Side-chain changes in a minibinder designed against dihydrofolate reductase

Target, dihydrofolate reductase from Ignavibacteriota: MQKIIVAAVAQNGVIGNKGVMPWHSSEDFKYFKSLTLGNPVIMGRKTLESLGRPLKGRLNVVISRHMKSESPEVKVFSSLPEAYDYCENEAKAEKVFVIGGGQLYNEAIETADEMSISRMKFIAEGDVFFPPFDPSEWESEVKAEYDDFQVIWYKRK

Starting binder, 90 residues: DDDELLMIKVMNRMLIIVEDESDDDEDEEVKKALEFFEEALKEWLKNKSKNNIEDLKEFAKEKADESDEKAIKYVDEFIEVLKEVLKKAQ

This is the structural model for those sequences.
């Protein structure tokens, strides 16, 4: 099973401010939807709260020790390894997407096979940052160019 | 800025609602609807009567004409999102 990080990151590394992504982009969300549709998406509880609803057409997997699942669309696990095991062995997923937030990215980057980074062309004020990583450990390619961001695809060497 | 953060929160949720429920061939209609809600919210925030959400709802329903069919469909959800975001801001 391929483990893929998906993130939108400002030029200064910001990914969040006060529990929300501090910008909005229809083009980035369309890219995100086209990339993740039909596959499991793994997120922290605060990210689900920020979205306001489960993402349609995707198995929503939430990492939380205290949240209870009340919906067939949402599966809850206490850890990322348990979520990966479920996605691979029960859901039979060929790929899974980790979509945030910052604490989950910090853990997921250690074992991720690939990353899709929407690198925004602006600086944002925020209190959550994408984890630092060594670019020499990754092959990279600019996959798409938009007015306000580039999509950079990373593959672990 | 509290008003800017409110705008971002509401628009991020509206983006998810409208984009997730739309087909790929509706790109222009989706874009127009999101621009409509952004402008409506911006005008409401400039108004000193910000607490009158029902006036915003009525205004949005009257201003969404036949060419804004996608916006008309989501006016009620727009108002509920705004109420939720305002409630959590307290």
């Amino acid at each position: 099973m391929q483990k893929i990080i998906v993130a939108a990151v400002a030029q200064n590394g910001v990914i969040g401010n006060k529990g929300v992504m501090p910008w909005h982009s229809s083009e980035d969300f369309k890219y995100f939807k086209s990339l993740t549709l039909g596959n499991p998406v793994i997120m922290g509880r605060k990210t689900l709260e920020s979205l306001g609803r489960p993402l349609k057409g995707r198995l929503n997997v939430v990492i939380s020790r205290h949240m209870k699942s009340e919906s067939p669309e949402v599966k809850v696990f206490s850890s990322l390894p348990e979520a990966y095991d479920y996605c691979e062995n029960e859901a039979k997923a060929e790929k899974v997407f980790v979509i945030g937030g910052g604490q989950l990215y910090n853990e997921a980057i250690e074992t991720a096979d690939e990353m899709s980074i929407s690198r925004m062309k602006f600086i944002a004020e925020g209190d959550v940052f994408f984890p630092p990583f060594d670019p020499s450990e990754w092959e990279s390619e600019v996959k798409a160019e938009y007015d306000d961001f580039q999509v950079i695809w990373y593959k672990r060497k | 800025d509290d008003d800017e953060l409110l705008m971002i929160k509401v628009m991020n949720r509206m983006l998810i609602i409208v984009e997730d429920e739309s087909d790929d061939d509706e790109d222009e209609e989706v874009k127009k609807a999101l621009e409509f809600f952004e402008e409506a919210l911006k005008e409401w925030l400039k108004n000193k009567s910000k607490n009158n959400i029902e006036d915003l709802k009525e205004f949005a329903k009257e201003k969404a004409d036949e060419s804004d069919e996608k916006a008309i469909k989501y006016v009620d959800e727009f108002i509920e999102v705004l109420k939720e975001v305002l409630k959590k801001a307290q």

The site comprised a target loop from Asn17 to Ser25, helical residues including Ser26, Phe29, Lys30, Lys33 and Leu51, and a basic loop carrying Arg53, Lys56 and Arg58. The binder's first helix supplied most of the contacts. All structures and outcomes were computed rather than measured, with the effect of each change inferred from a modelled interface. Each trial was compared with the incumbent, the best design up to that point.

In trial 1, I17Q gave a binder predicted to bind more loosely. Ile17, on the first helix, had packed against target Arg53, whereas glutamine only grazed it. A branched hydrocarbon probably suited the aliphatic part of the arginine better than a polar amide did.

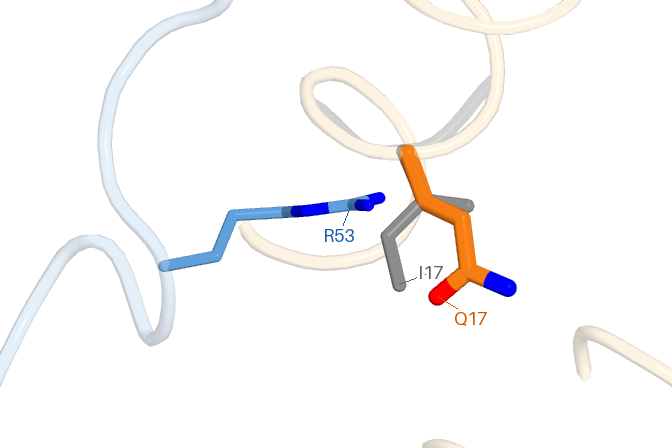
I17Q beside target Arg53, with the old side chain gray, the new one orange and target residues blue. Here and below, any dashes link polar atoms that lie close in one sampled model; a bond that most other predictions lack is treated as absent in the text.

The L15N/I16F variant of trial 2 showed poorer predicted binding. Binder Leu15 had rested on target Ser25, Ser26 and Phe29, and Ile16 on Phe29, Leu51 and Arg53. The variant could not be placed reliably. Added polarity or added bulk at this largely hydrophobic patch may have been responsible.

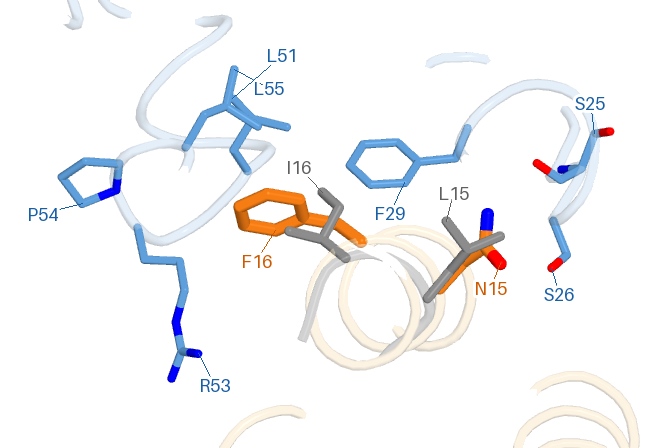
L15N/I16F with target Ser25, Ser26, Phe29, Leu51 and Arg53.

In trial 3, M11Y/E19R was predicted to bind the target far worse. Binder Met11 had packed on target His24, while Glu19 had lain against Phe29 and hydrogen-bonded to Ser26 and, through its backbone, Lys33. No dependable pose emerged. Arginine near target Lys30 and Lys33 could have been repelled, although the tyrosine may also have contributed.

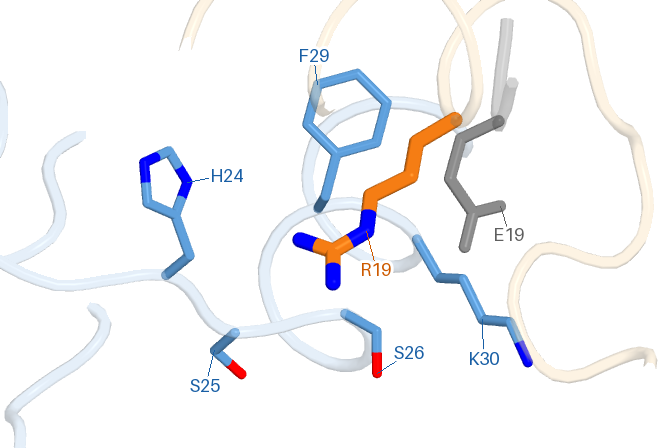
E19R with target Ser26, Phe29 and Lys30.

After M11Q/N12V in trial 4, the binder was expected to bind more loosely. Both original residues had touched target His24, and Asn12 had also hydrogen-bonded to the backbone of Met21 and Trp23. A valine side chain cannot form such bonds, which offered one explanation, but the pose was uncertain and the changes were not tested separately.

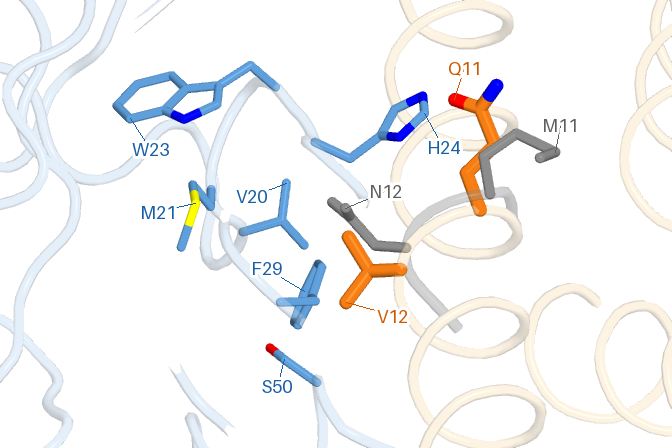
M11Q/N12V with target Met21, Trp23 and His24.

Trial 5, N12T/L15P, showed much poorer predicted binding, and its placement was also unreliable. Threonine is shorter than asparagine and may not have reached the target backbone. Proline removed the leucine that had packed on target Phe29 and, lacking an amide hydrogen, could have distorted the first helix.

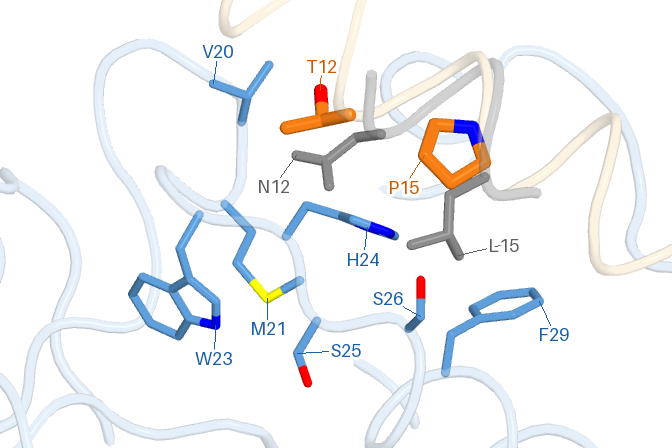
N12T/L15P with target Met21, Trp23, Ser26 and Phe29.

The L5A variant of trial 6 was predicted to bind worse. Leu5, near the start of the first helix, had packed on target Lys18, and alanine made no consistent contact. A methyl group was apparently too short to reach the lysine.

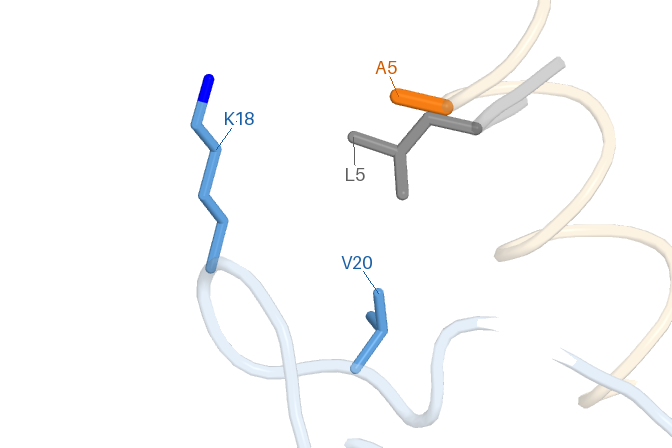
L5A with target Lys18 and Val20.

After K9I/E38A in trial 7, predicted binding was about as before. Isoleucine packed on target Val20 as lysine had, while alanine gave up the second helix's hydrogen bond to target His24. Binder Leu15 and Glu19 picked up contacts with His24, possibly offsetting that loss and others at Leu5, Ile8 and Met11. The starting design remained the incumbent.

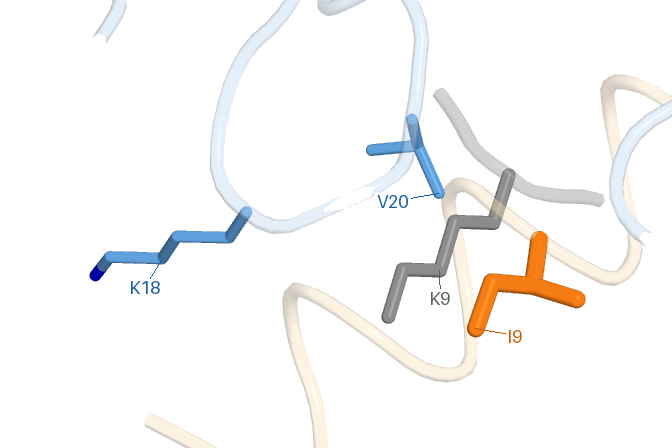
K9I with target Lys18 and Val20.

Trial 8, R13E/L34F, showed essentially unchanged predicted binding. Binder Arg13 had hydrogen-bonded to the backbone of target Glu49; glutamate instead packed on Leu51 and formed a salt bridge with Arg53. Binder Lys9 took over the bond to Glu49, but Glu21 lost its bridge to Arg53, suggesting an exchange of contacts with little net gain. Phe34, on the second helix, had no stable target contact. Neither change was kept.

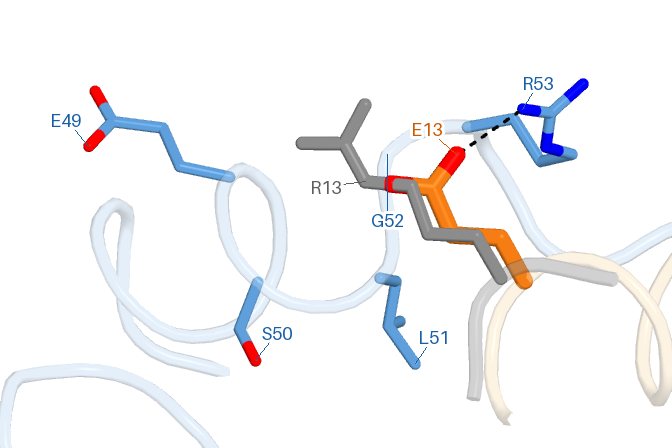
R13E with target Glu49, Leu51 and Arg53.

In trial 9, the I8Y variant was predicted to bind the target better. Binder Ile8 had packed on target Pro22 and Trp23, and tyrosine retained both while reaching His24. Its broad aromatic face probably covered this ring-rich loop more fully. The backbone of binder Asp24 also gained a hydrogen bond to target Lys30. This variant became the incumbent.

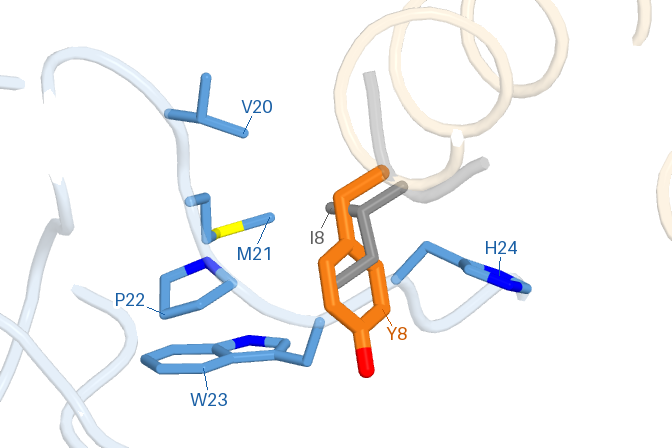
I8Y with target Pro22, Trp23 and His24.

After I16V/L34I in trial 10, the binder was expected to bind more tightly. Valine kept the isoleucine's contacts with target Phe29, Leu51 and Arg53, and Ile34 only brushed His24 and Ser26. The backbone of binder Ser22 regained a hydrogen bond to target Lys33. The smaller valine may have let the helix settle better, but neither change could be credited alone. Both were carried forward.

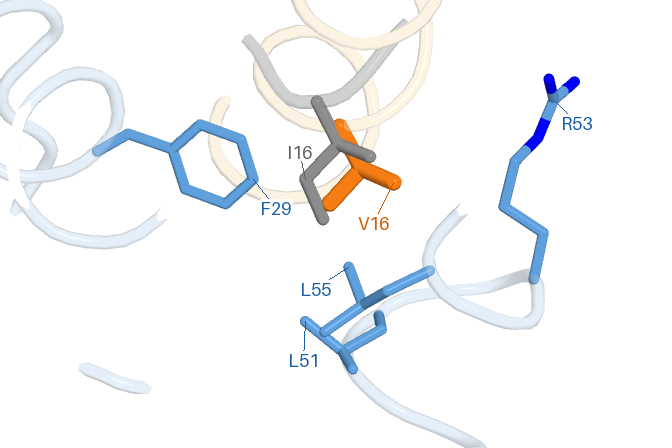
I16V with target Phe29, Leu51 and Arg53.

Trial 11, K9E/E58K, showed better predicted binding. Binder Glu9 packed on target Val20, as lysine and isoleucine had, and Asn12 recovered its packing on His24. Position 58, on the third helix, made no lasting target contact with either residue. Removing a positive charge near target Lys18 might have helped, but the contacts did not establish a cause. Both changes joined the incumbent.

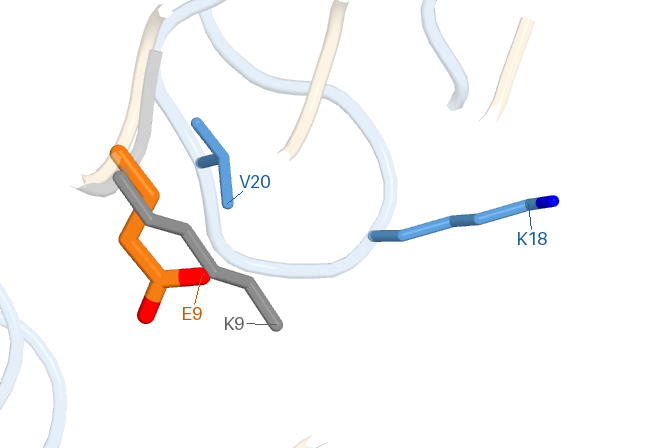
K9E with target Lys18 and Val20.

The D27S/K31F variant of trial 12 was predicted to bind worse. On the second helix, serine lost the salt bridge from Asp27 to target Lys30, while Phe31 packed on Ser26, which Lys31 had scarcely reached. Binder Asp20 also lost its bridge to target Arg58. The new packing and a bridge from binder Asp2 to target Lys18 apparently did not compensate.

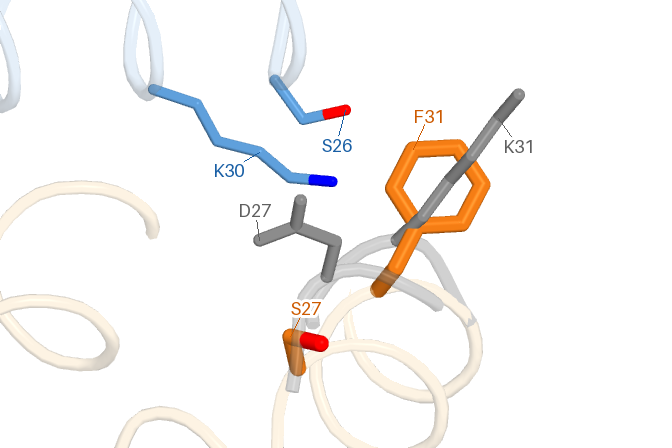
D27S/K31F with target Ser26 and Lys30.

After N12W/D24E in trial 13, predicted binding was much looser. Tryptophan packed on target Met21, Phe29 and Leu51 but lost the asparagine's hydrogen bonds to the loop backbone, and binder Tyr8 no longer lay against His24. In the loop after the binder's first helix, Glu24 failed to maintain the salt bridge from Asp24 to target Lys30. Every replacement of Asn12 had fared poorly, pointing to a need for its amide, although each came with a second change.

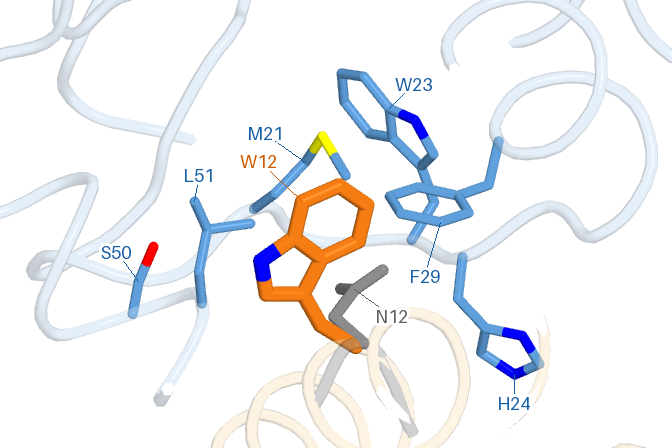
N12W with target Met21, Trp23, His24, Phe29 and Leu51.

Trial 14, Y8E/M11H, showed far poorer predicted binding. Neither new residue held a contact with the target's Pro22–His24 stretch, where Tyr8 and Met11 had packed. The pose shifted: binder Leu5 and Glu9 lost their packing, while Glu19 hydrogen-bonded to target His24 and Ser26. The aromatic and hydrophobic side chains had probably anchored this end of the helix.

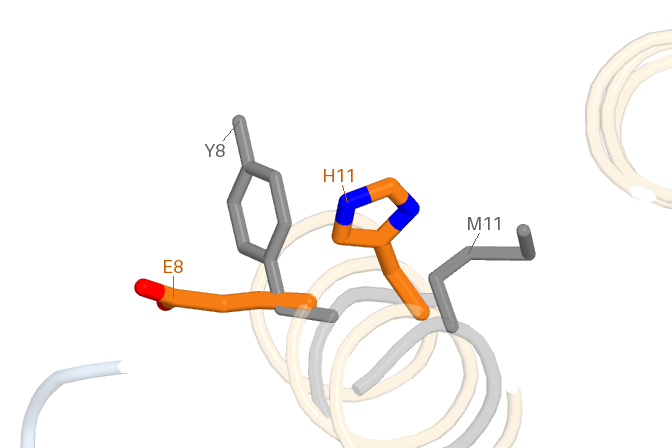
Y8E/M11H, with the old binder laid onto the new pose and no target residue near enough to be drawn.

In trial 15, D20H/E21D was predicted to bind the target worse. At the end of the first helix, His20 packed on target Arg53 and Lys56 but lost the aspartate's salt bridge to Arg58. Asp21, shorter than glutamate, no longer bridged to Arg53 and Lys56. The basic loop appeared to favor acidic partners with enough reach.

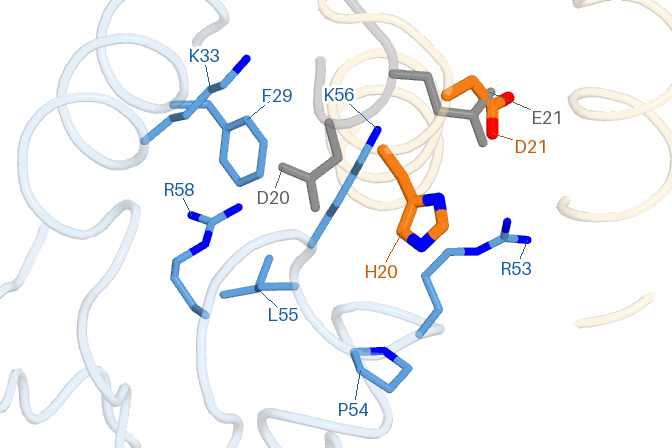
D20H/E21D with target Arg53, Lys56 and Arg58.

The best design overall came from trial 11 and carried I8Y/K9E/I16V/L34I/E58K. It had a confidently modelled interface and was predicted to bind far better than the starting design.

Final binder: DDDELLMYEVMNRMLVIVEDESDDDEDEEVKKAIEFFEEALKEWLKNKSKNNIEDLKKFAKEKADESDEKAIKYVDEFIEVLKEVLKKAQ

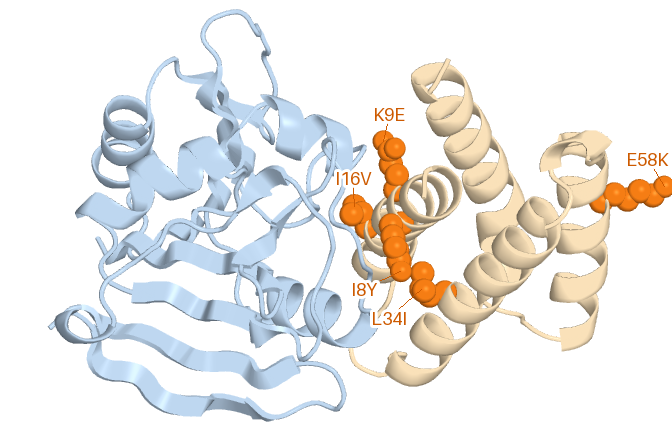
The final complex, with the target pale blue, the binder pale orange and side chains that differ from the start as orange spheres.

The predictions favored a first helix that combined close packing with specific polar contacts. Along the target's Asn17–His24 loop, they favored binder Leu5 against Lys18, an aromatic Tyr8 over Pro22, Trp23 and His24, Met11 against His24, and the Asn12 amide bonded to the backbone. Further along, they favored aliphatic Leu15 and Val16 on target Phe29, and Ile17 on Arg53. Acidic binder residues matched the basic parts of the site: Glu19, Asp24 and Asp27 at Lys30, Asp20 at Arg58, and Glu21 at Arg53 and Lys56. Positions 9, 13, 34 and 38 appeared more permissive.

The predictions disfavored shortening Leu5 or making position 17 polar. With less certainty, because the changes were paired, they also argued against replacing Asn12, putting proline in the first helix, placing polar residues at 8, 11 or 15 or a bulky ring at 16, and removing the acids facing the target's lysines and arginines or altering their reach.